# Substitutions in a minibinder against a Kordiimonas PRC-barrel protein

The target is a PRC-barrel domain-containing protein from Kordiimonas sp.

Target sequence, possibly a single domain: MNSHATSVSALTGKSVVGTCGEALGTIEDLIIDPGAGQVTHVIVRTGGVLGSTLGAHHHAIPFSALVPCSDGLRFRLDLSESELERLPQIIDGDYSSLSDPLSQRAVHYLLGMERSTT

Starting binder sequence: PRVRVLMPDGRAVRVESREMDGNRLTLYDRDGRELATIDYENPDAPAAPAEERPVPGALRLNARERLYLLRQ

A model of the two together, with the target as the first chain:
């Protein structure tokens, strides 16, 4: 498969939509794990007032949890907005949860292991 | 998008510059401090053994995409 559909440039500024197509946020940063030489997470910015970051939250989402939409412009995260806001936030530049296996296990659990299969 | 390198101490440092030397990409912070060095694999080769145990959900980058990351 050509990799252009999943290239870094394809992620730039892309919207993230929820289970019902509702807007959840946008992809703001990419996180590289230098040991793997790979992008492992994206930072999704949620909320905020129009034209401002006041009230905005940032969540580090494993890249595997994002599904490209057929339009090639958006990514789907199979969560509601309220479920997304229960995920750990990135606060004050502290990305340590990304290296913590327990925290990552909890995130993966919330993202798909126990969600409805109906 | 902005690219950050996850550091062992839990910080994610923004990449400000990069240097390409053959198949090796080095990423630097704003002070010129090395953040990471990434060795590209031969694009013609079969999957490398390290890729058999990738980080789940990682985005695989080809060599040119890795270089392209830093132009934004």
């Amino acid at each position: 498969m050509n990799s252009h559909a999943t290239s870094v440039s394809a992620l730039t500024g892309k919207s993230v939509v929820g289970t019902c197509g509702e807007a959840l946020g946008t992809i703001e940063d990419l996180i590289i794990d230098p040991g793997a030489g790979q992008v492992t997470h994206v930072i999704v910015r949620t909320g905020g007032v129009l034209g401002s970051t006041l009230g905005a939250h940032h969540h580090a989402i494993p890249f595997s949890a994002l599904v490209p939409c057929s339009d090639g412009l958006r990514f789907r995260l199979d969560l509601s907005e309220s479920e997304l806001e229960r995920l750990p936030q990135i606060i004050d530049g502290d990305y340590s949860s990304l290296s913590d296996p327990l925290s990552q296990r909890a995130v993966h659990y919330l993202l798909g292991m126990e969600r409805s299969t109906t | 998008p902005r690219v950050r390198v996850l550091m062992p101490d839990g910080r994610a440092v923004r990449v400000e510059s990069r240097e390409m030397d053959g198949n090796r990409l080095t990423l630097y912070d704003r002070d010129g401090r090395e953040l990471a060095t990434i060795d590209y694999e031969n694009p013609d080769a079969p999957a490398a053994p390290a890729e058999e145990r990738p980080v789940p959900g990682a985005l695989r980058l080809n060599a040119r995409e890795r270089l392209y990351l830093l132009r934004q």

All structures and binding outcomes here are computational predictions, and none has been measured.

## Trial 1: P49D

P49D replaces a binder loop proline that has no consistent contact with the target. The substitution is predicted to be inconsequential, and the starting design is kept. The binder shifts on the target, but D49 finds no lasting partner either, which may explain why the added charge matters so little.

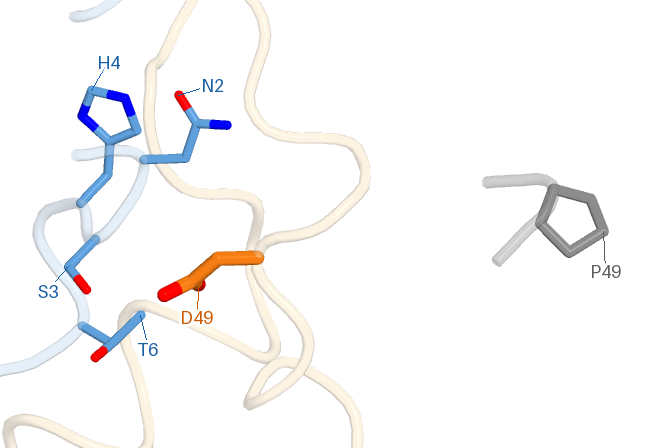
P49D near target N2, S3, H4 and T6, with the old binder overlaid on the new pose, the old side chain in gray, the new in orange and target residues in blue. Here and below, any dashes link polar atoms that lie close in one sampled model; some don't hold up in repeat predictions, and the text doesn't count them.

## Trial 2: R66L

Binder R66 lies in the helix and makes no regular target contact. With R66L, engagement of the target will likely be greatly enhanced, and this variant becomes the best design so far.

L66 only grazes target I32, but the binder settles into a different pose. Binder loop residues V55, A58 and L59 now pack against target Q38, T40 and H4, respectively, while binder G10 loses its backbone hydrogen bond to target Y95. Replacing a long, charged side chain near a nonpolar patch probably lets the loop seat better, so much of the benefit may be indirect.

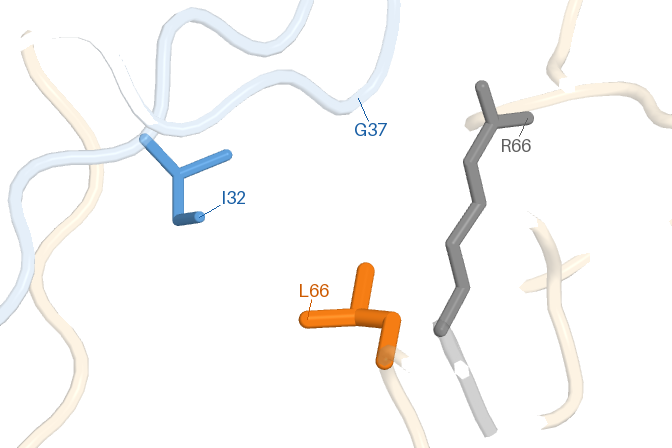
R66L with target I32 and G37.

## Trial 3: L61K

L61K alters a binder loop leucine that packs against target V39 and forms a backbone hydrogen bond with target G37. Taken on its own, it appears to disfavor binding in the model and is dropped.

K61 keeps neither contact. The pose moves, and binder R2 loses a salt bridge to target E28. A charged amine is probably a poor match for the nonpolar surface around target V39.

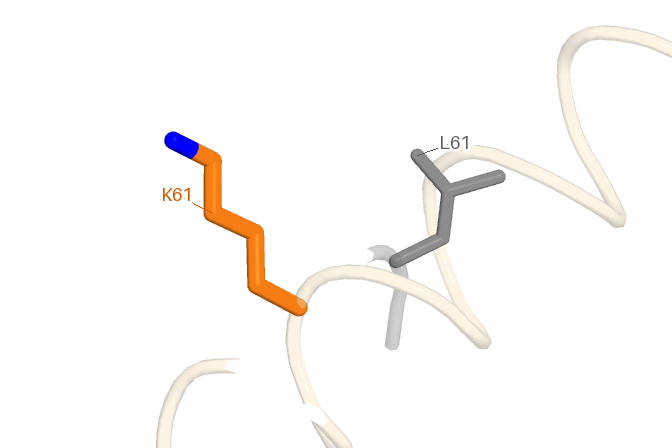
L61K, with the old binder overlaid on the new pose and no target residue near enough to draw.

## Trial 4: P1Y and R2N

Binder P1 rests against target L11, K14 and L30. Binder R2, in the first strand, forms backbone hydrogen bonds with target E28 and L30 and salt bridges with E28 and D29. With P1Y and R2N, the predicted interface is far worse than that of the best design so far, and the pair is discarded.

Y1 has no stable contact. N2 retains the backbone bond to target L30 and touches T12, but the salt bridges are gone, as is the packing of binder L59 against target H4 and S7. The end of the strand seems to lose its anchorage, though the two effects cannot be separated.

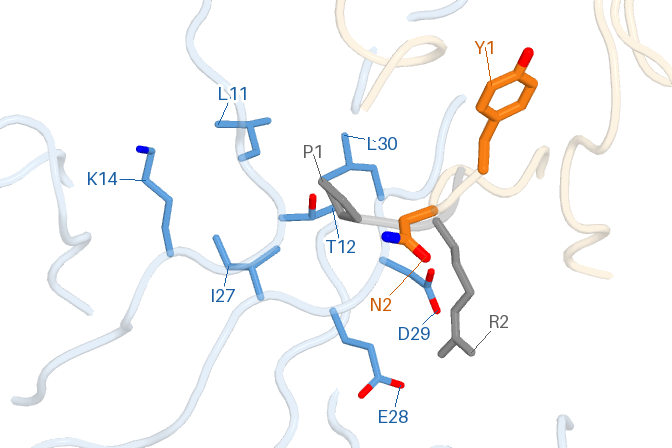
P1Y and R2N with target L11, T12, K14, I27, E28, D29 and L30.

## Trial 5: A47M

A47M lengthens a binder loop residue that just brushes target A36. By the model's reckoning, the variant binds about as well as the best design so far, which stays in place. M47 packs against target G37, while binder V55 loses contact with target Q38. This loop probably offers methionine too little surface to bury for a net gain.

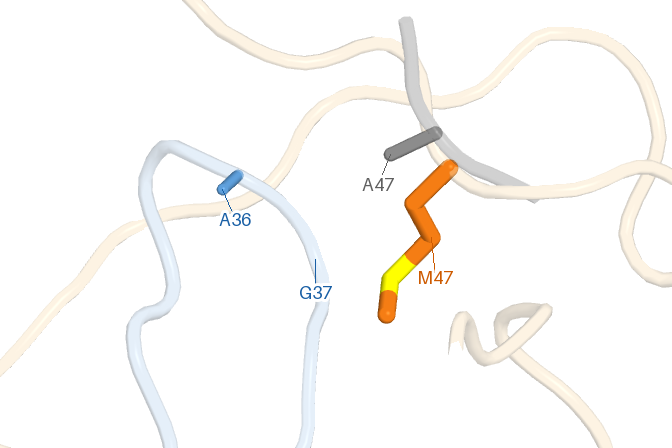
A47M with target A36 and G37.

## Trial 6: R4N and L61T

Binder R4 packs against target D29, I31 and Y95, forms a salt bridge with D29 and a hydrogen bond with Y95, and pairs through its backbone with L30 and I32. Binder L61 contacts target G37 and V39. Together, R4N and L61T are predicted to be highly detrimental and are not kept.

N4 preserves the backbone pairing and the contact with target I31, but loses D29 and Y95. T61 hydrogen-bonds to target G37 and touches V8, but leaves V39. Either the missing charge or the reduced nonpolar packing could be responsible, and backbone bonds apparently do not compensate.

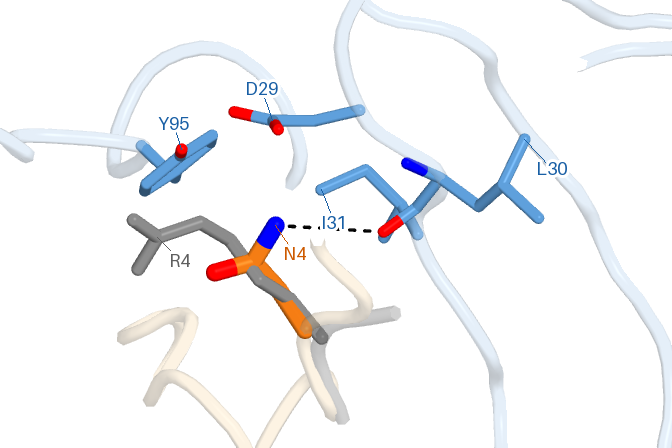
R4N with target D29, L30, I31 and Y95.

## Trial 7: L59V

Binder L59, in a loop, packs against target H4, S7 and F63 and forms a backbone hydrogen bond with V39. If the binder takes on L59V, its engagement will likely be impaired, so leucine stays.

V59 retains target F63 and the backbone bond but no longer reaches H4 or S7. Both side chains are hydrophobic, which suggests that leucine's extra length is what lets it span the site.

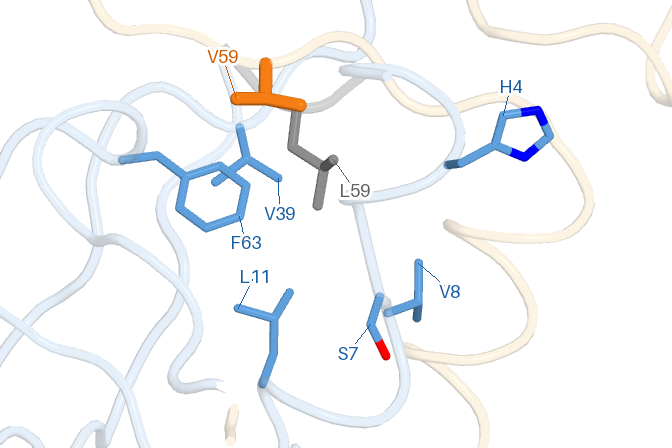
L59V with target H4, S7, V8, L11, V39 and F63.

## Trial 8: V55F and L66Y

Binder V55 lies against target Q38 and T40, and binder L66 lightly touches target I32. Taken together, V55F and L66Y appear to disfavor binding in the model, and neither is carried forward.

F55 packs against target T40 and H41, and Y66 against I32 and G37, but binder R4 loses its hold on target Y95. The larger rings may disturb the fit elsewhere, although the result cannot be assigned to either one.

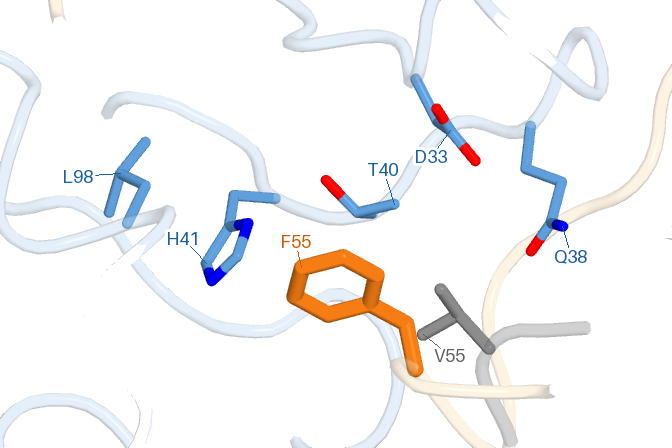
V55F with target D33, Q38, T40, H41 and L98.

## Trial 9: A47D and L61W

Binder A47 sits at the edge of target A36, and binder L61 contacts target G37 and V39. With A47D and L61W, the predicted interface is much poorer than that of the best design so far, and both are rejected.

D47 has no persistent contact, whereas W61 packs against target V8, L11, V39 and F63. The pose shifts, and binder P1 comes away from target K14 and L30. Tryptophan may fill its site at the cost of displacing the binder, but the aspartate could also contribute.

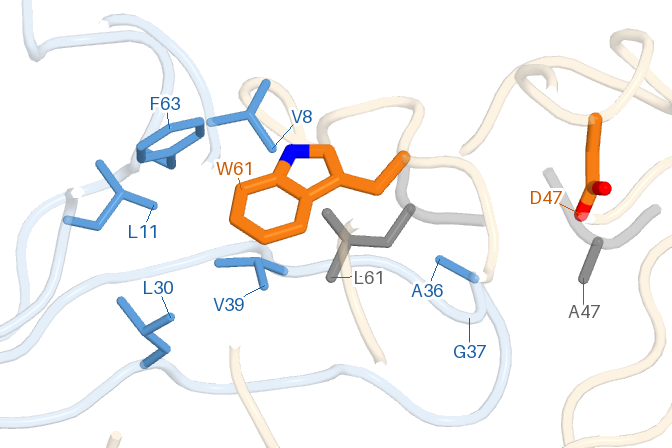
A47D and L61W with target V8, L11, L30, A36, G37, V39 and F63.

## Trial 10: R2V and P49V

Binder R2 forms salt bridges with target E28 and D29, and binder P49 now grazes target A36. The model rates the variant with R2V and P49V about as strong a binder as the best design so far, which is retained.

V2 loses the salt bridges but keeps both backbone bonds, to target E28 and L30. V49 only skims target A36 and Q38. Unless the substitutions offset each other, the backbone at position 2 seems to matter more than the charge.

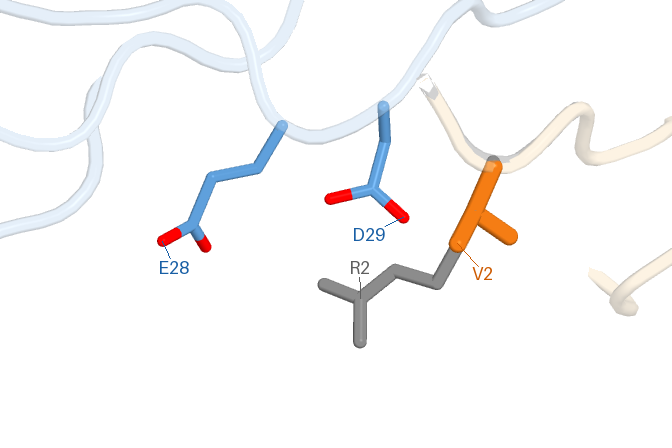
R2V with target E28 and D29.

## Trial 11: R4K

R4K keeps the positive charge of the binder residue that contacts target D29, I31 and Y95. Its predicted effect is negligible, and arginine stays.

K4 maintains the salt bridge to target D29 and the backbone bonds to L30 and I32, while giving up I31 and Y95. Those lost contacts therefore seem dispensable here. Alongside trial 6, this is consistent with a role for the charge but does not prove one.

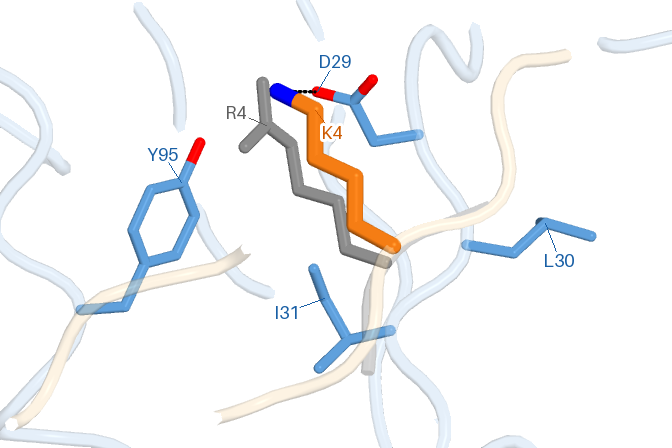
R4K with target D29, L30, I31 and Y95.

## Trial 12: Q72M

Q72, the binder's last residue, packs against target T12. With Q72M, engagement will likely be preserved, and the substitution is not adopted. M72 makes the same contact, suggesting that a side chain of this length serves whether or not its tip is polar.

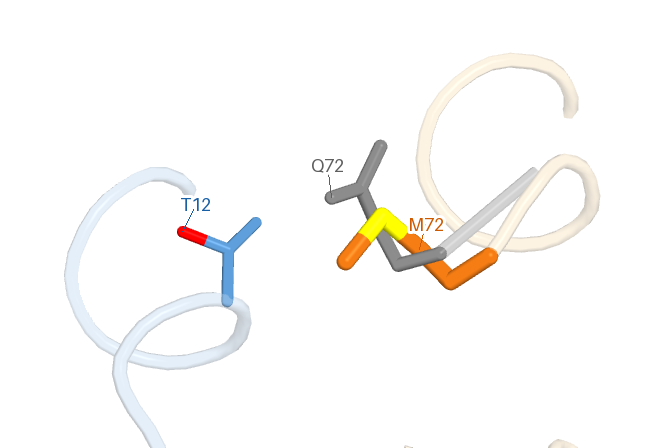
Q72M with target T12.

## Trial 13: R2P and E65Q

Binder R2 engages target E28, D29 and L30. Binder E65, in the helix, hydrogen-bonds to target H4 and packs against V8. As a pair, R2P and E65Q appear binding-neutral in the model, so the best design so far is unchanged.

P2 keeps only the backbone bond to target L30, and Q65 only the packing against V8. New contacts from binder P1, V3 and V5 to target I27, L30 and I32, respectively, may compensate. Position 2 again does without its charge, which casts suspicion on P1Y in trial 4 without clearing R2N.

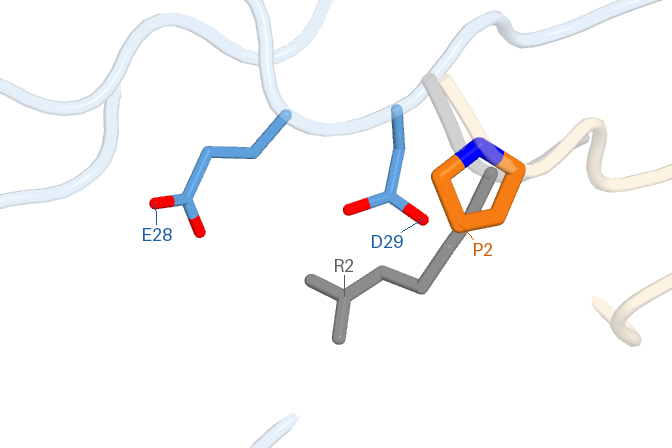
R2P with target E28 and D29.

## Trial 14: G10N

G10N adds a side chain in the binder's second strand, where glycine makes only faint contact with target Y95, S96 and S99. The predicted interface is about equal to that of the best design so far, and glycine is kept.

N10 packs against target S96 and S99 and hydrogen-bonds to S99. Such a bond may gain little because it replaces bonds to water.

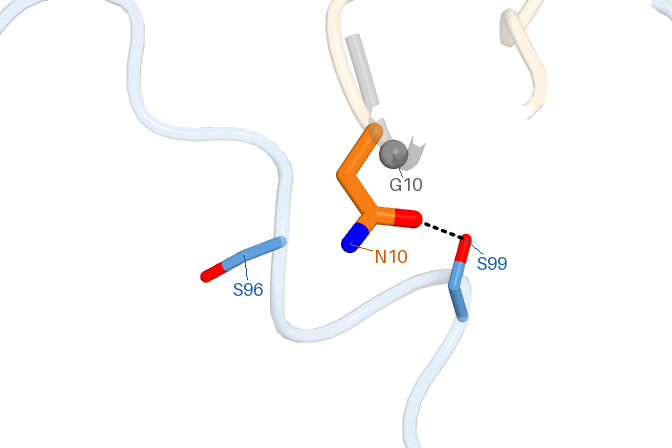
G10N with target S96 and S99.

## Trial 15: T37V and P49D

Binder T37, in the fifth strand, has no sustained target contact, and binder P49 brushes target A36. By the model's reckoning, T37V with P49D gives a stronger binder, which becomes the best design so far.

V37 lightly touches target P34, and D49 skims G35 and A36. Elsewhere, binder V5 gains packing against target I32, while binder V55 adds a hydrogen bond to target Q38 and binder R60 packs against it. Valine may suit the nonpolar P34 better than threonine does, but these slight contacts do not clearly explain the gain. P49D was neutral on a different background in trial 1, so neither substitution can take sole credit.

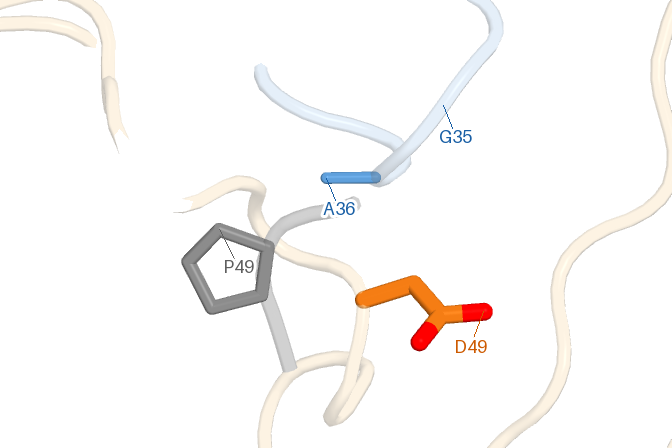
P49D with target G35 and A36.

## Trial 16: L27E

Binder L27, in the fourth strand, makes marginal contact with target I32. L27E is predicted to be severely detrimental and is discarded.

E27 has no steady partner, the pose shifts, and binder P1 loses target L11, K14 and L30. The small direct contact hardly accounts for so large an effect. Leucine may support the binder's own fold, or a carboxylate may be poorly tolerated near target I32.

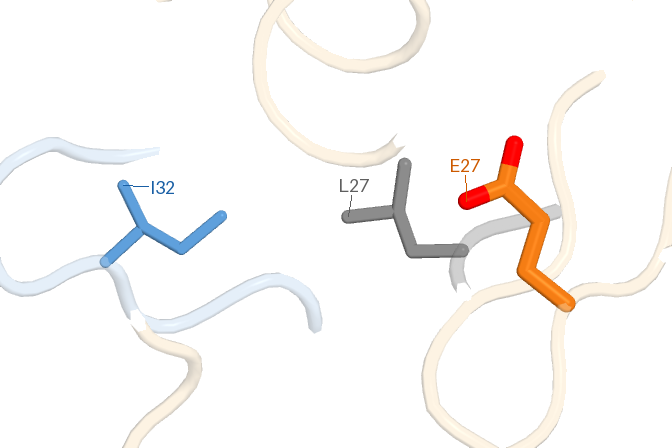
L27E with target I32.

## The final design

The best design overall comes from trial 15 and carries T37V, P49D and R66L. It is predicted to bind far better than the starting design, and its interface is modelled with confidence.

Final binder sequence: PRVRVLMPDGRAVRVESREMDGNRLTLYDRDGRELAVIDYENPDAPAADAEERPVPGALRLNARELLYLLRQ

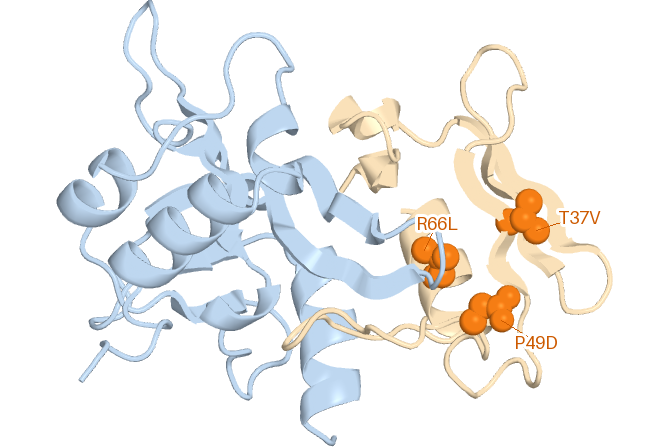
The final complex, with the target in pale blue, the binder in pale orange and side chains that differ from the start as orange spheres.

## What this target wants from a binder

The predictions favor a first binder strand that pairs through the backbone of positions 2, 4 and 6 with target E28, L30 and I32. Arginine or lysine suits position 4, opposite target D29, whereas the charge at position 2 seems optional. Proline at position 1, against target L11, K14 and L30, is best retained.

They also favor medium-sized aliphatic side chains in the binder's loop and helix. L59 spans target H4, S7 and F63, L61 covers target V39, and L66 sits beside target I32. Binder Y68 and L69 add packing around target V8, though neither was varied. V37 and D49 are supported as a pair, while positions 10, 47 and 72 tolerate N, M and M, respectively, without predicted gain.

The changes to avoid, according to the predictions, are arginine at binder position 66, lysine at 61, glutamate at 27 and shortening L59 to valine. Aromatic replacements at 1, 55, 61 and 66 also warrant caution, although each was tested only alongside another substitution.